Engineer: The target is tungsten formylmethanofuran dehydrogenase from Sphingobacterium: MKKLQYNIDIIAPKELVADQMIGKETYPKWTTPFSPTSDFEGGWNKGNKIKFTSLDEHGKKHGVLAEIVEHIPHQFITMHHYGYLHGDQEITEGPELAGWENSFENYYFEEKEGVTTVRVEVTDDGEHSEHMNEIWPKALEKLKAMCEG

The starting minibinder is: SKKRKKRQKKNDKFMEKLIKRDKKKLLKQASKVSKSDPDYEKKLADLERSAALFAFKVVLLNRFVDFGNGSEFLSQAHKIALDIIEQAKS

Predicted starting complex, target first:
């Protein structure tokens, strides 16, 4: 598997940027390019489990299950994708999850002279890059607008 | 919205083609897995890995791409991956 990387410079303190990125009220706003119903359930502290959810056209919830592997406030967050959700069913083990031990999503925040660089890393199998390359920059531009407005 | 439904329809067509393509590849790979083969354990492990990568692909796309039938695609990926592995073990 390969690692996709995206970054954006935001004219705002790293504390504000990080809080906006993971906030319960703000996460759905900057992630609308993923889905207009993009949301999360859970927490961002080390060891917490978190569900990244959205609703399909029939109102059915689906999502990815992750565990927060590390969270140093306003510096970086690393999370491991360990399963998925369709409807009320969580799939967290079995042969279809073999090889997921290397699936990560990581956020990094570095501030220099009032400008925060956000760097995102997502594990990919090489098939997703065209969609990811379109969607992640759009989402990060919304985060930038939110932080700078 | 009308714009969202149009995007979802386009995205769903992409996912439908991906699932069809990969199911066909997995079935072809599974047809080469036989308990009488001296390489059976290796070929079964390779099939399990391939099925897991297929499911991972569908799930990760579902995290970041707005599908109209998102939950159904996850259900399909789950069923396809498990059925192919179980068939190869029987």
């Amino acid at each position: 598997m390969k690692k996709l990387q995206y970054n954006i410079d935001i004219i705002a303190p790293k504390e504000l940027v990080a809080d906006q990125m993971i906030g319960k009220e703000t996460y759905p706003k900057w992630t609308t390019p993923f889905s207009p119903t993009s949301d999360f359930e859970g927490g961002w502290n080390k060891g917490n489990k978190i569900k990244f959810t959205s609703l399909d056209e029939h109102g059915k919830k689906h999502g990815v299950l992750a565990e927060i592997v590390e969270h140093i406030p306003h510096q970086f967050i690393t999370m491991h994708h360990y399963g998925y959700l369709h409807g009320d069913q969580e799939i967290t083990e079995g042969p279809e999850l073999a090889g997921w031990e290397n699936s990560f999503e990581n956020y990094y925040f570095e501030e220099k002279e009032g400008v925060t660089t956000v760097r995102v890393e997502v594990t990919d199998d090489g098939e997703h890059s065209e969609h990811m390359n379109e969607i992640w920059p759009k989402a990060l531009e919304k985060l930038k607008a939110m932080c700078e407005g | 919205s009308k714009k969202r439904k149009k995007r979802q329809k386009k995205n769903d067509k992409f996912m439908e083609k991906l699932i069809k393509r990969d199911k066909k590849k997995l079935l072809k790979q599974a047809s080469k897995v036989s308990k009488s083969d001296p390489d059976y354990e290796k070929k079964l492990a390779d099939l399990e890995r391939s099925a897991a990568l297929f499911a991972f692909k569908v799930v990760l796309l579902n995290r970041f791409v707005d599908f109209g039938n998102g939950s159904e695609f996850l259900s399909q990926a789950h069923k396809i991956a498990l059925d192919i592995i179980e068939q190869a073990k029987s």

Analyst: Every structure and effect here is computed, with nothing measured in a lab.

Engineer: Binder Phe56, in helix 2, rests against target Met1, Trp100 and Ser103. Is F56L harmful or helpful to the complex?

Analyst: Very helpful, by prediction, so this mutant becomes the parent. Leucine keeps those partners, and binder Arg49 gains a salt bridge to target Glu101. The smaller side chain may let the helix settle better.

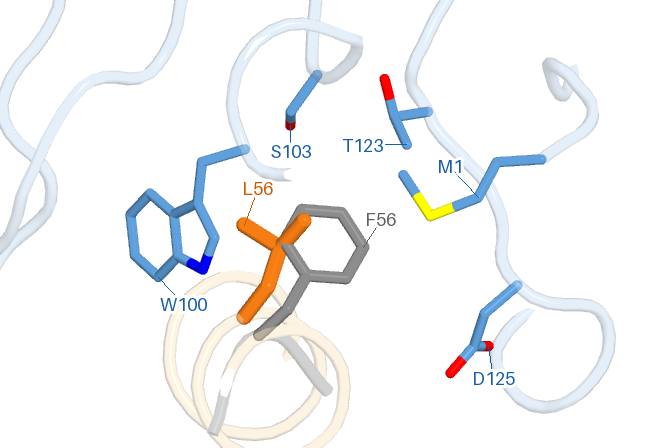
F56L beside target Met1, Trp100 and Ser103, with the old side chain gray, the new orange and the target blue. Here and below, any dashes link polar atoms that lie close in one sampled model; the discussion ignores those that don't recur across predictions.

Engineer: Binder Val59 touches target Val64, Tyr84 and Trp100, while Ser71 in helix 3 hydrogen-bonds to target Asp56 and His86. Does V59F/S71N reduce the binder's hold?

Analyst: Yes, the predicted hold falls sharply. The mutant cannot be placed reliably, so contacts offer no explanation, and neither substitution can be singled out.

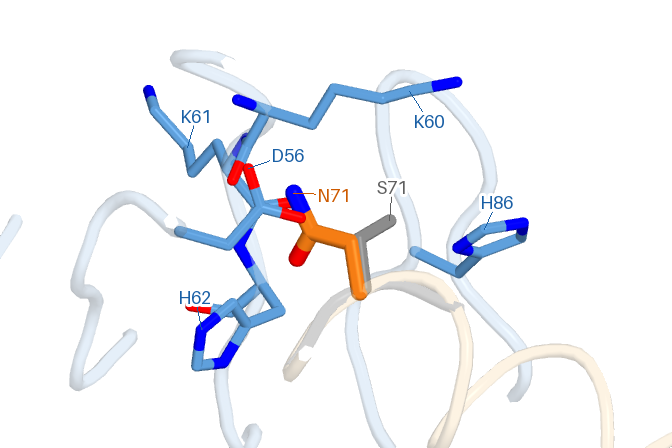
S71N laid onto the parent's pose, near target Asp56, Lys60 and His86.

Engineer: In helix 2, binder Leu53 meets target Met1 and Gly99, and binder Phe64 nestles among target Phe34, Val122, Met132 and Trp136. Does L53A/F64I hold on more tightly?

Analyst: Seemingly not; its modelled grip stays similar. Alanine makes no lasting contact, while isoleucine meets target Phe34, His131, Met132 and Ile135. That largely nonpolar patch apparently accepts another hydrophobic shape.

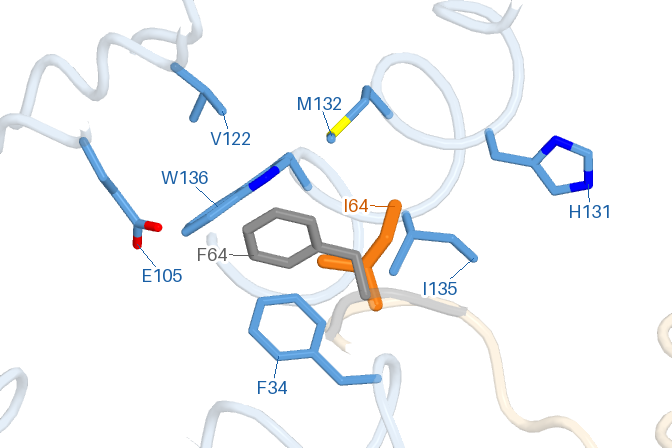
F64I among target Phe34, Met132, Ile135 and Trp136.

Engineer: Is binding gained or reduced with V59Q, which replaces the valine against target Val64, Tyr84 and Trp100?

Analyst: Greatly reduced, in the prediction. Glutamine hydrogen-bonds to target Trp100 but loses Val64, and the salt bridge to target Glu101 disappears. A longer, polar side chain probably fits this hydrophobic spot poorly.

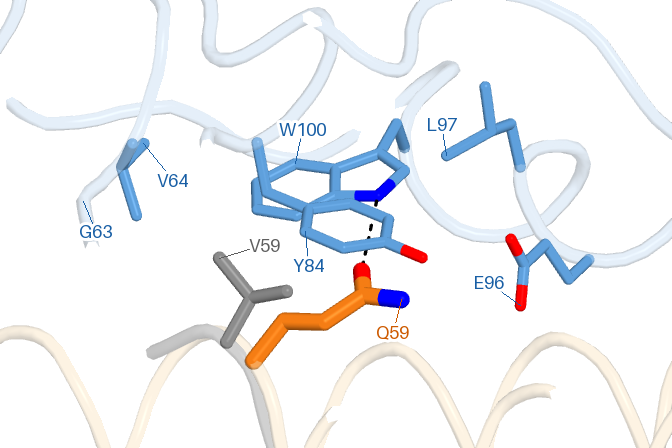
V59Q beside target Val64, Tyr84 and Trp100.

Engineer: Binder Leu61 touches target His128. Binder His78, in helix 3, hydrogen-bonds to target Tyr84 and Glu96. Does L61Y/H78W harm or help?

Analyst: It is predicted to do considerable harm. Tyrosine adds contact with target His131, while tryptophan keeps the Glu96 bond but loses the one to Tyr84. That loss or either residue's bulk could be responsible.

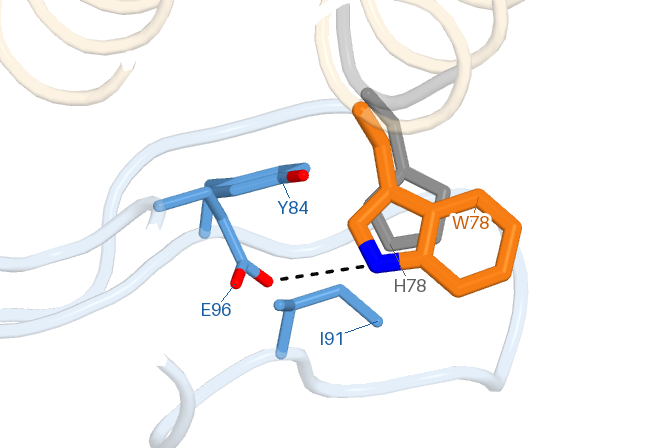
H78W beside target Tyr84, Ile91 and Glu96.

Engineer: E48F/H78F replaces that same histidine along with binder Glu48, which lies against target Pro95. Does it weaken the hold?

Analyst: Yes, the computed hold is reduced. Phe48 only grazes the proline. Phe78 touches target Tyr84, Glu96 and Trp100 but cannot make histidine's hydrogen bonds, plausibly part of the cost.

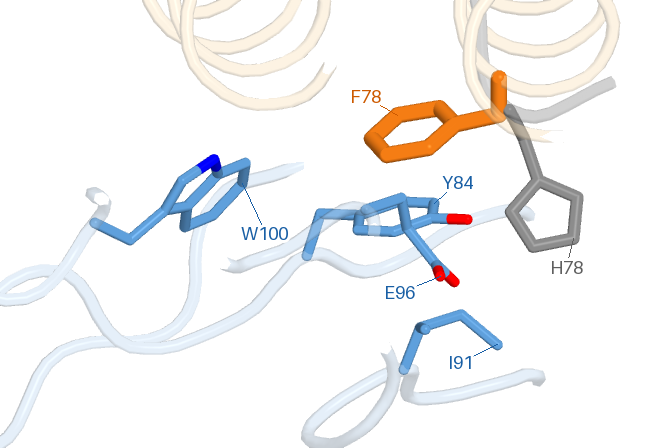
H78F beside target Tyr84, Glu96 and Trp100.

Engineer: Binder Gly70, in helix 3, brushes target Asp56 and His62. Does G70Y/H78K, again replacing the histidine, grip more tightly?

Analyst: Seemingly not; its predicted grip loosens. Tyrosine touches target His62, and lysine bonds to target Tyr84 and pairs with Glu96. However, helix 2 loses contact with target Pro95, Leu97 and Ala98, which may outweigh those gains.

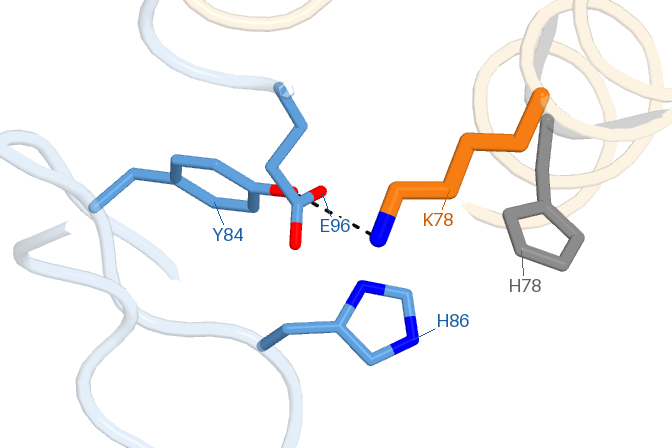
H78K near target Tyr84, His86 and Glu96, with the parent laid onto the mutant's pose.

Engineer: Binder Lys57, in helix 2, forms salt bridges with target Asp125 and Glu127. Is K57H harmful or helpful?

Analyst: Neither; it is predicted to be roughly neutral. Histidine hydrogen-bonds to Asp125 and gives up both bridges, suggesting they are dispensable.

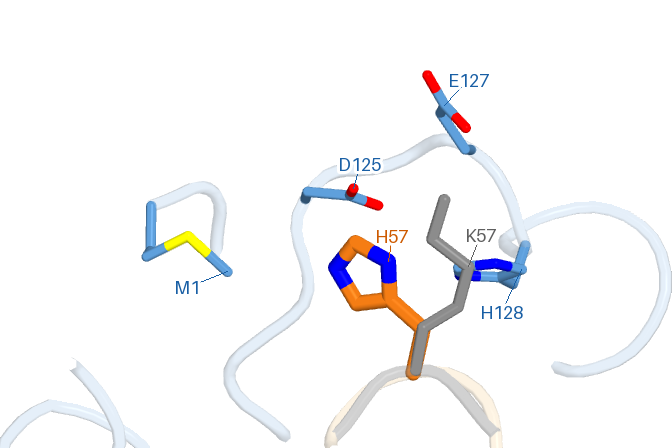
K57H beside target Asp125, Glu127 and His128.

Engineer: Binder loop residue Asn69 hydrogen-bonds to target His58, and binder His78 to target Tyr84 and Glu96. Does N69D/H78R reduce the hold?

Analyst: No, the expected hold is unaffected. Aspartate keeps the His58 bond despite the like charge of nearby target Glu57. Arginine forms a salt bridge with Glu96, perhaps offsetting the lost Tyr84 bond.

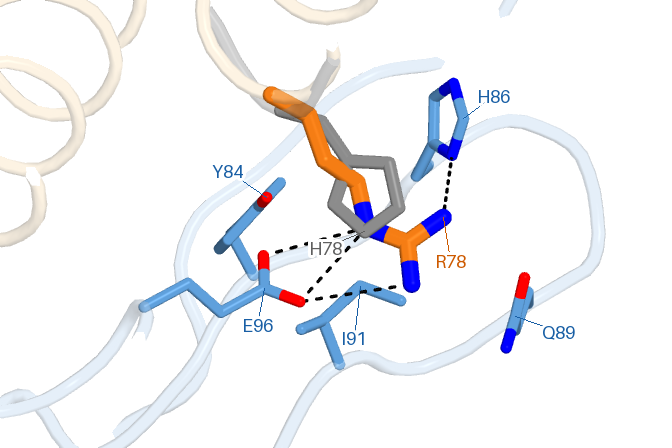
H78R beside target Tyr84, Ile91 and Glu96.

Engineer: In helix 3, binder Ser71 bonds to target Asp56 and His86, while binder Lys79 has no regular partner. Does S71A/K79D hold on more tightly?

Analyst: Seemingly yes; predicted binding improves, making this the parent. Alanine keeps the backbone bond to Asp56 and adds contact with target His62. Aspartate only skims His86, which now hydrogen-bonds to binder His78. That exchange of partners may help, though either substitution could drive it.

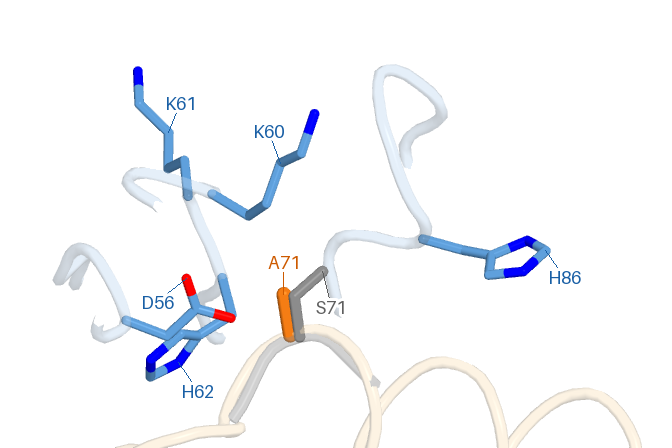
S71A beside target Asp56, Lys60, His62 and His86.

Engineer: Binder Arg4, in helix 1, touches target Pro36, and binder Ser75 hydrogen-bonds to target His86. Is binding gained or reduced with R4I/S75N?

Analyst: Neither; it is unchanged as modelled. Both partners stay in contact, but the hydrogen bond goes, so it probably contributes little.

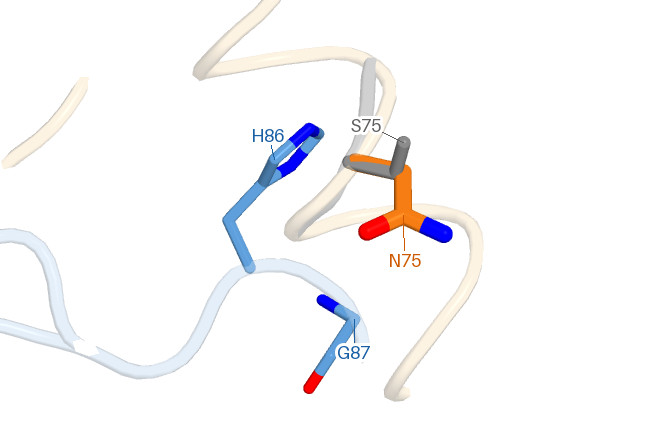
S75N beside target His86 and Gly87.

Engineer: Binder Ala52, in helix 2, lies against target Glu96, Leu97 and Ala98. Binder Leu74, in helix 3, meets target His62 and Tyr84. Is A52G/L74I harmful or helpful?

Analyst: Helpful, by prediction, and it becomes the parent. Glycine sheds those contacts but retains a backbone bond to target Trp100, isoleucine keeps leucine's partners, and binder Arg49 reaches target Gly99. Helix 2 may sit closer, although the two effects cannot be separated.

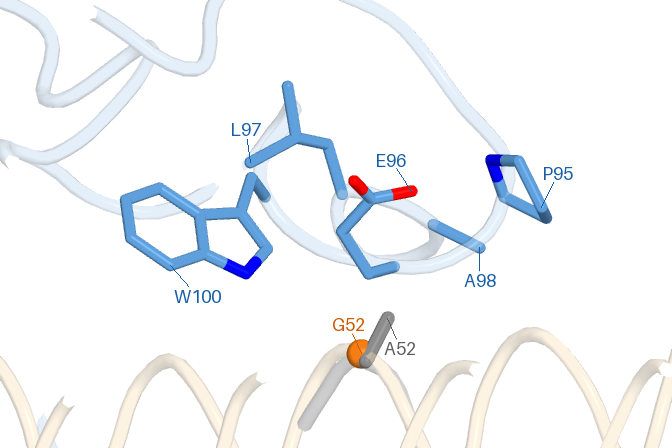
A52G beside target Glu96, Leu97, Ala98 and Trp100.

Engineer: Binder Leu56 touches target Trp100 and Ser103, and binder Val59 still meets target Val64, Tyr84 and Trp100. Does L56W/V59F reduce the hold?

Analyst: Yes, the modelled hold weakens. Tryptophan bonds to Ser103 and extends to target Thr123, Asp124 and Asp125, while phenylalanine loses Val64. Despite the added contacts, large rings may keep this helix from seating well.

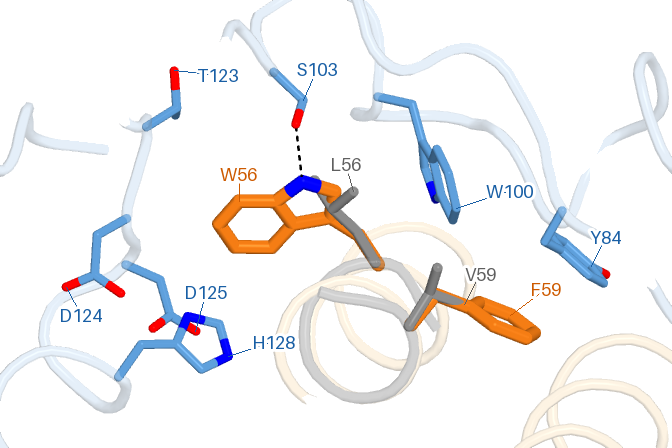
L56W/V59F among target Tyr84, Trp100, Ser103 and Asp125.

Engineer: Binder Leu82, in helix 3, leans on target Glu96. Does L82V grip more tightly?

Analyst: Seemingly not; its computed grip stays similar. Valine still reaches Glu96, so the shorter side chain appears sufficient.

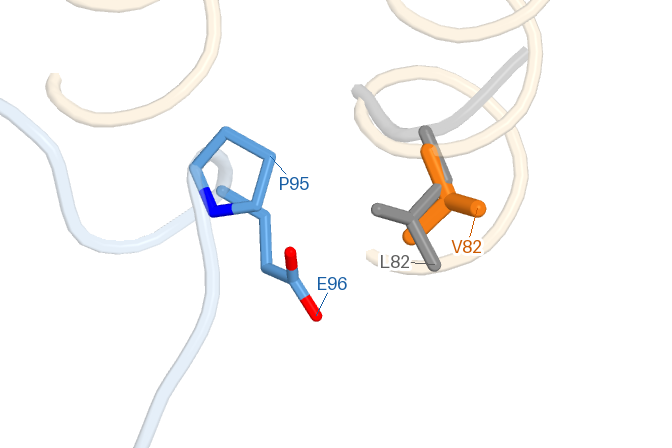
L82V beside target Pro95 and Glu96.

Engineer: Binder Phe14, in helix 1, touches target His131, and binder Glu48 touches target Pro95. Is binding gained or reduced with F14Y/E48A?

Analyst: Neither, by prediction. Tyrosine keeps His131 and adds a hydrogen bond to target Glu127, while alanine scarcely reaches Pro95. These changes may be minor or may cancel.

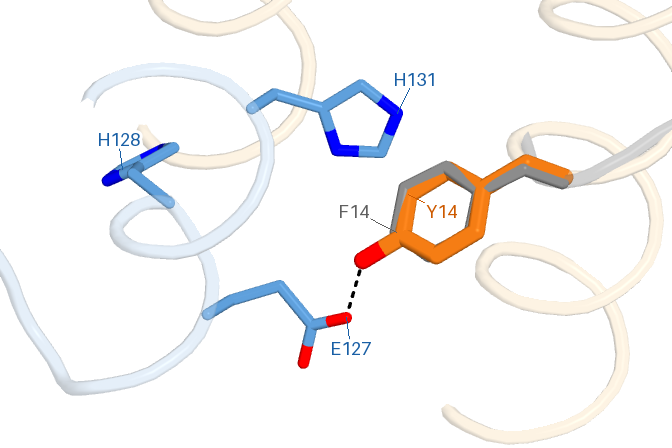
F14Y beside target Glu127, His128 and His131.

Engineer: Binder Ile85, late in helix 3, also rests on target Pro95. Does I85Y harm or help the complex?

Analyst: Neither; the prediction is roughly neutral. Tyrosine covers the same proline, which apparently accepts a ring or a branched chain.

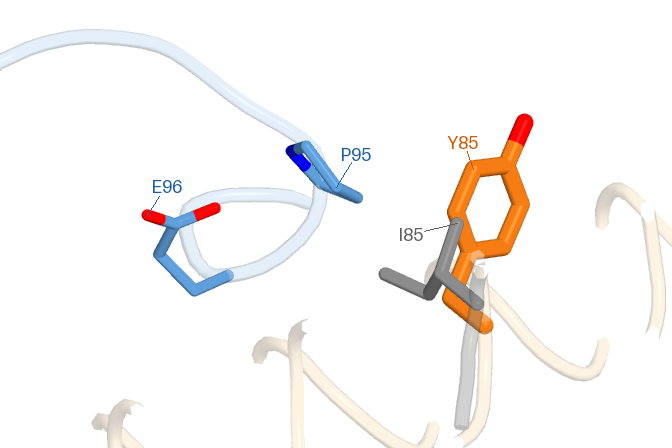
I85Y beside target Pro95 and Glu96.

Engineer: In helix 2, binder Ala55 grazes target Glu96 and Trp100. Binder Arg63 bonds to target Tyr27 and Tyr107, touches Phe52 and Val64, and pairs with Glu105. Does A55V/R63K reduce the hold?

Analyst: No, the predicted hold is unaffected. Valine reaches target Tyr84. Lysine loses the tyrosine bonds but keeps the packing and salt bridge, which may be what matters.

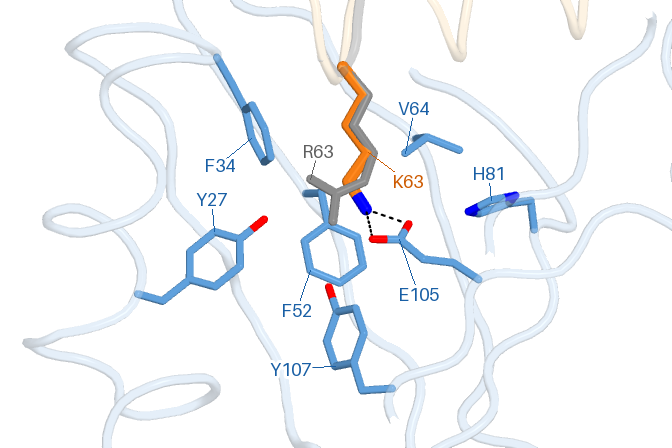
R63K among target Tyr27, Phe52, Glu105 and Tyr107.

Engineer: Binder Arg4 touches target Pro36, and binder loop residue Gly68 bonds backbone to backbone with target Glu57. Does R4K/G68S hold on more tightly?

Analyst: Seemingly not; its modelled grip is similar. Both interactions survive, and new Glu57 contacts from the serine and binder Gln8 apparently add little.

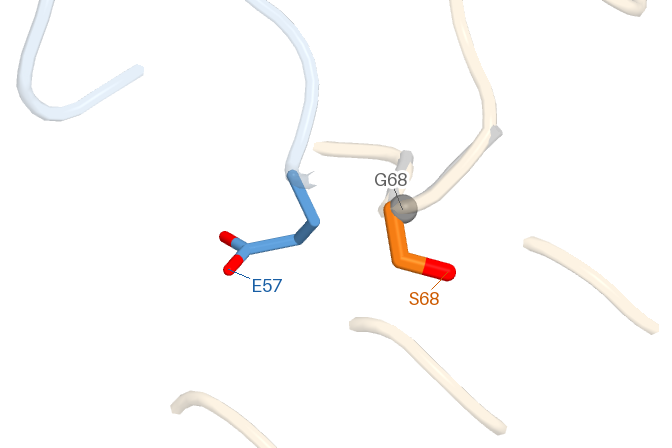
G68S beside target Glu57.

Engineer: Binder Ala30, in helix 1, has no consistent target contact, while binder Lys57 pairs with target Asp125 and Glu127. Is binding gained or reduced with A30L/K57R?

Analyst: Neither; predicted binding is unchanged. Leucine finds no partner either. Arginine keeps the Asp125 bridge and touches target Glu127 and His128, again suggesting a tolerant position.

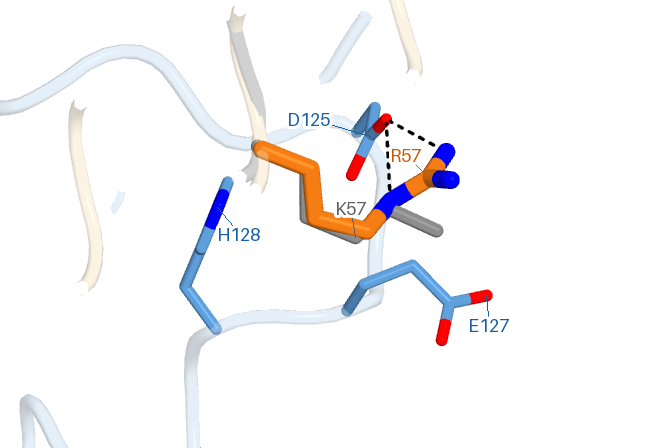
K57R beside target Asp125, Glu127 and His128.

Engineer: Which design ranks best overall?

Analyst: The parent carrying F56L, S71A/K79D and A52G/L74I, predicted to bind far better than the start: SKKRKKRQKKNDKFMEKLIKRDKKKLLKQASKVSKSDPDYEKKLADLERSAGLFALKVVLLNRFVDFGNGAEFISQAHDIALDIIEQAKS

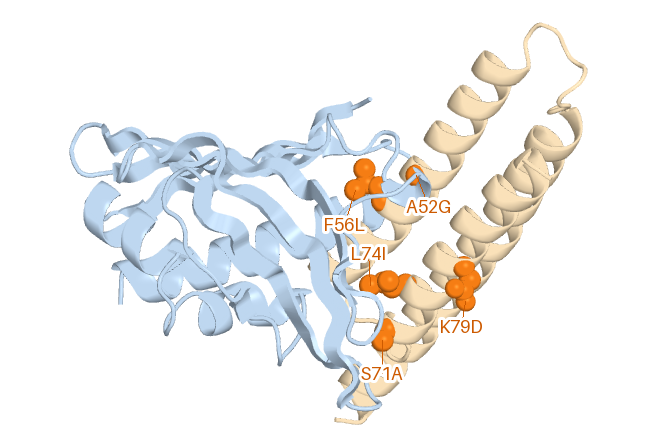
The final complex, with the target pale blue, the binder pale orange and side chains differing from the start as orange spheres.

Engineer: What does this target want from a binder?

Analyst: The predictions favor compact side chains where helix 2 meets target Trp100: leucine at 56, valine at 59 and possibly glycine at 52. Further along, they suggest a positive residue at 63 for target Glu105 and a hydrophobic one at 64 for target Phe34 and Met132. The binder's loop adds backbone bonds to target Phe34 and Glu57.

In helix 3, the favored design sets Ala71 and Ile74 against target His62, with binder His78 bonding to target Tyr84 and His86. Binder positions 4, 57, 82 and 85 tolerate the replacements tried.

The predictions argue against phenylalanine at 56 and glutamine at 59. They also disfavor tryptophan at 56, phenylalanine at 59, and tryptophan, phenylalanine or lysine at 78, though that evidence comes only from paired substitutions.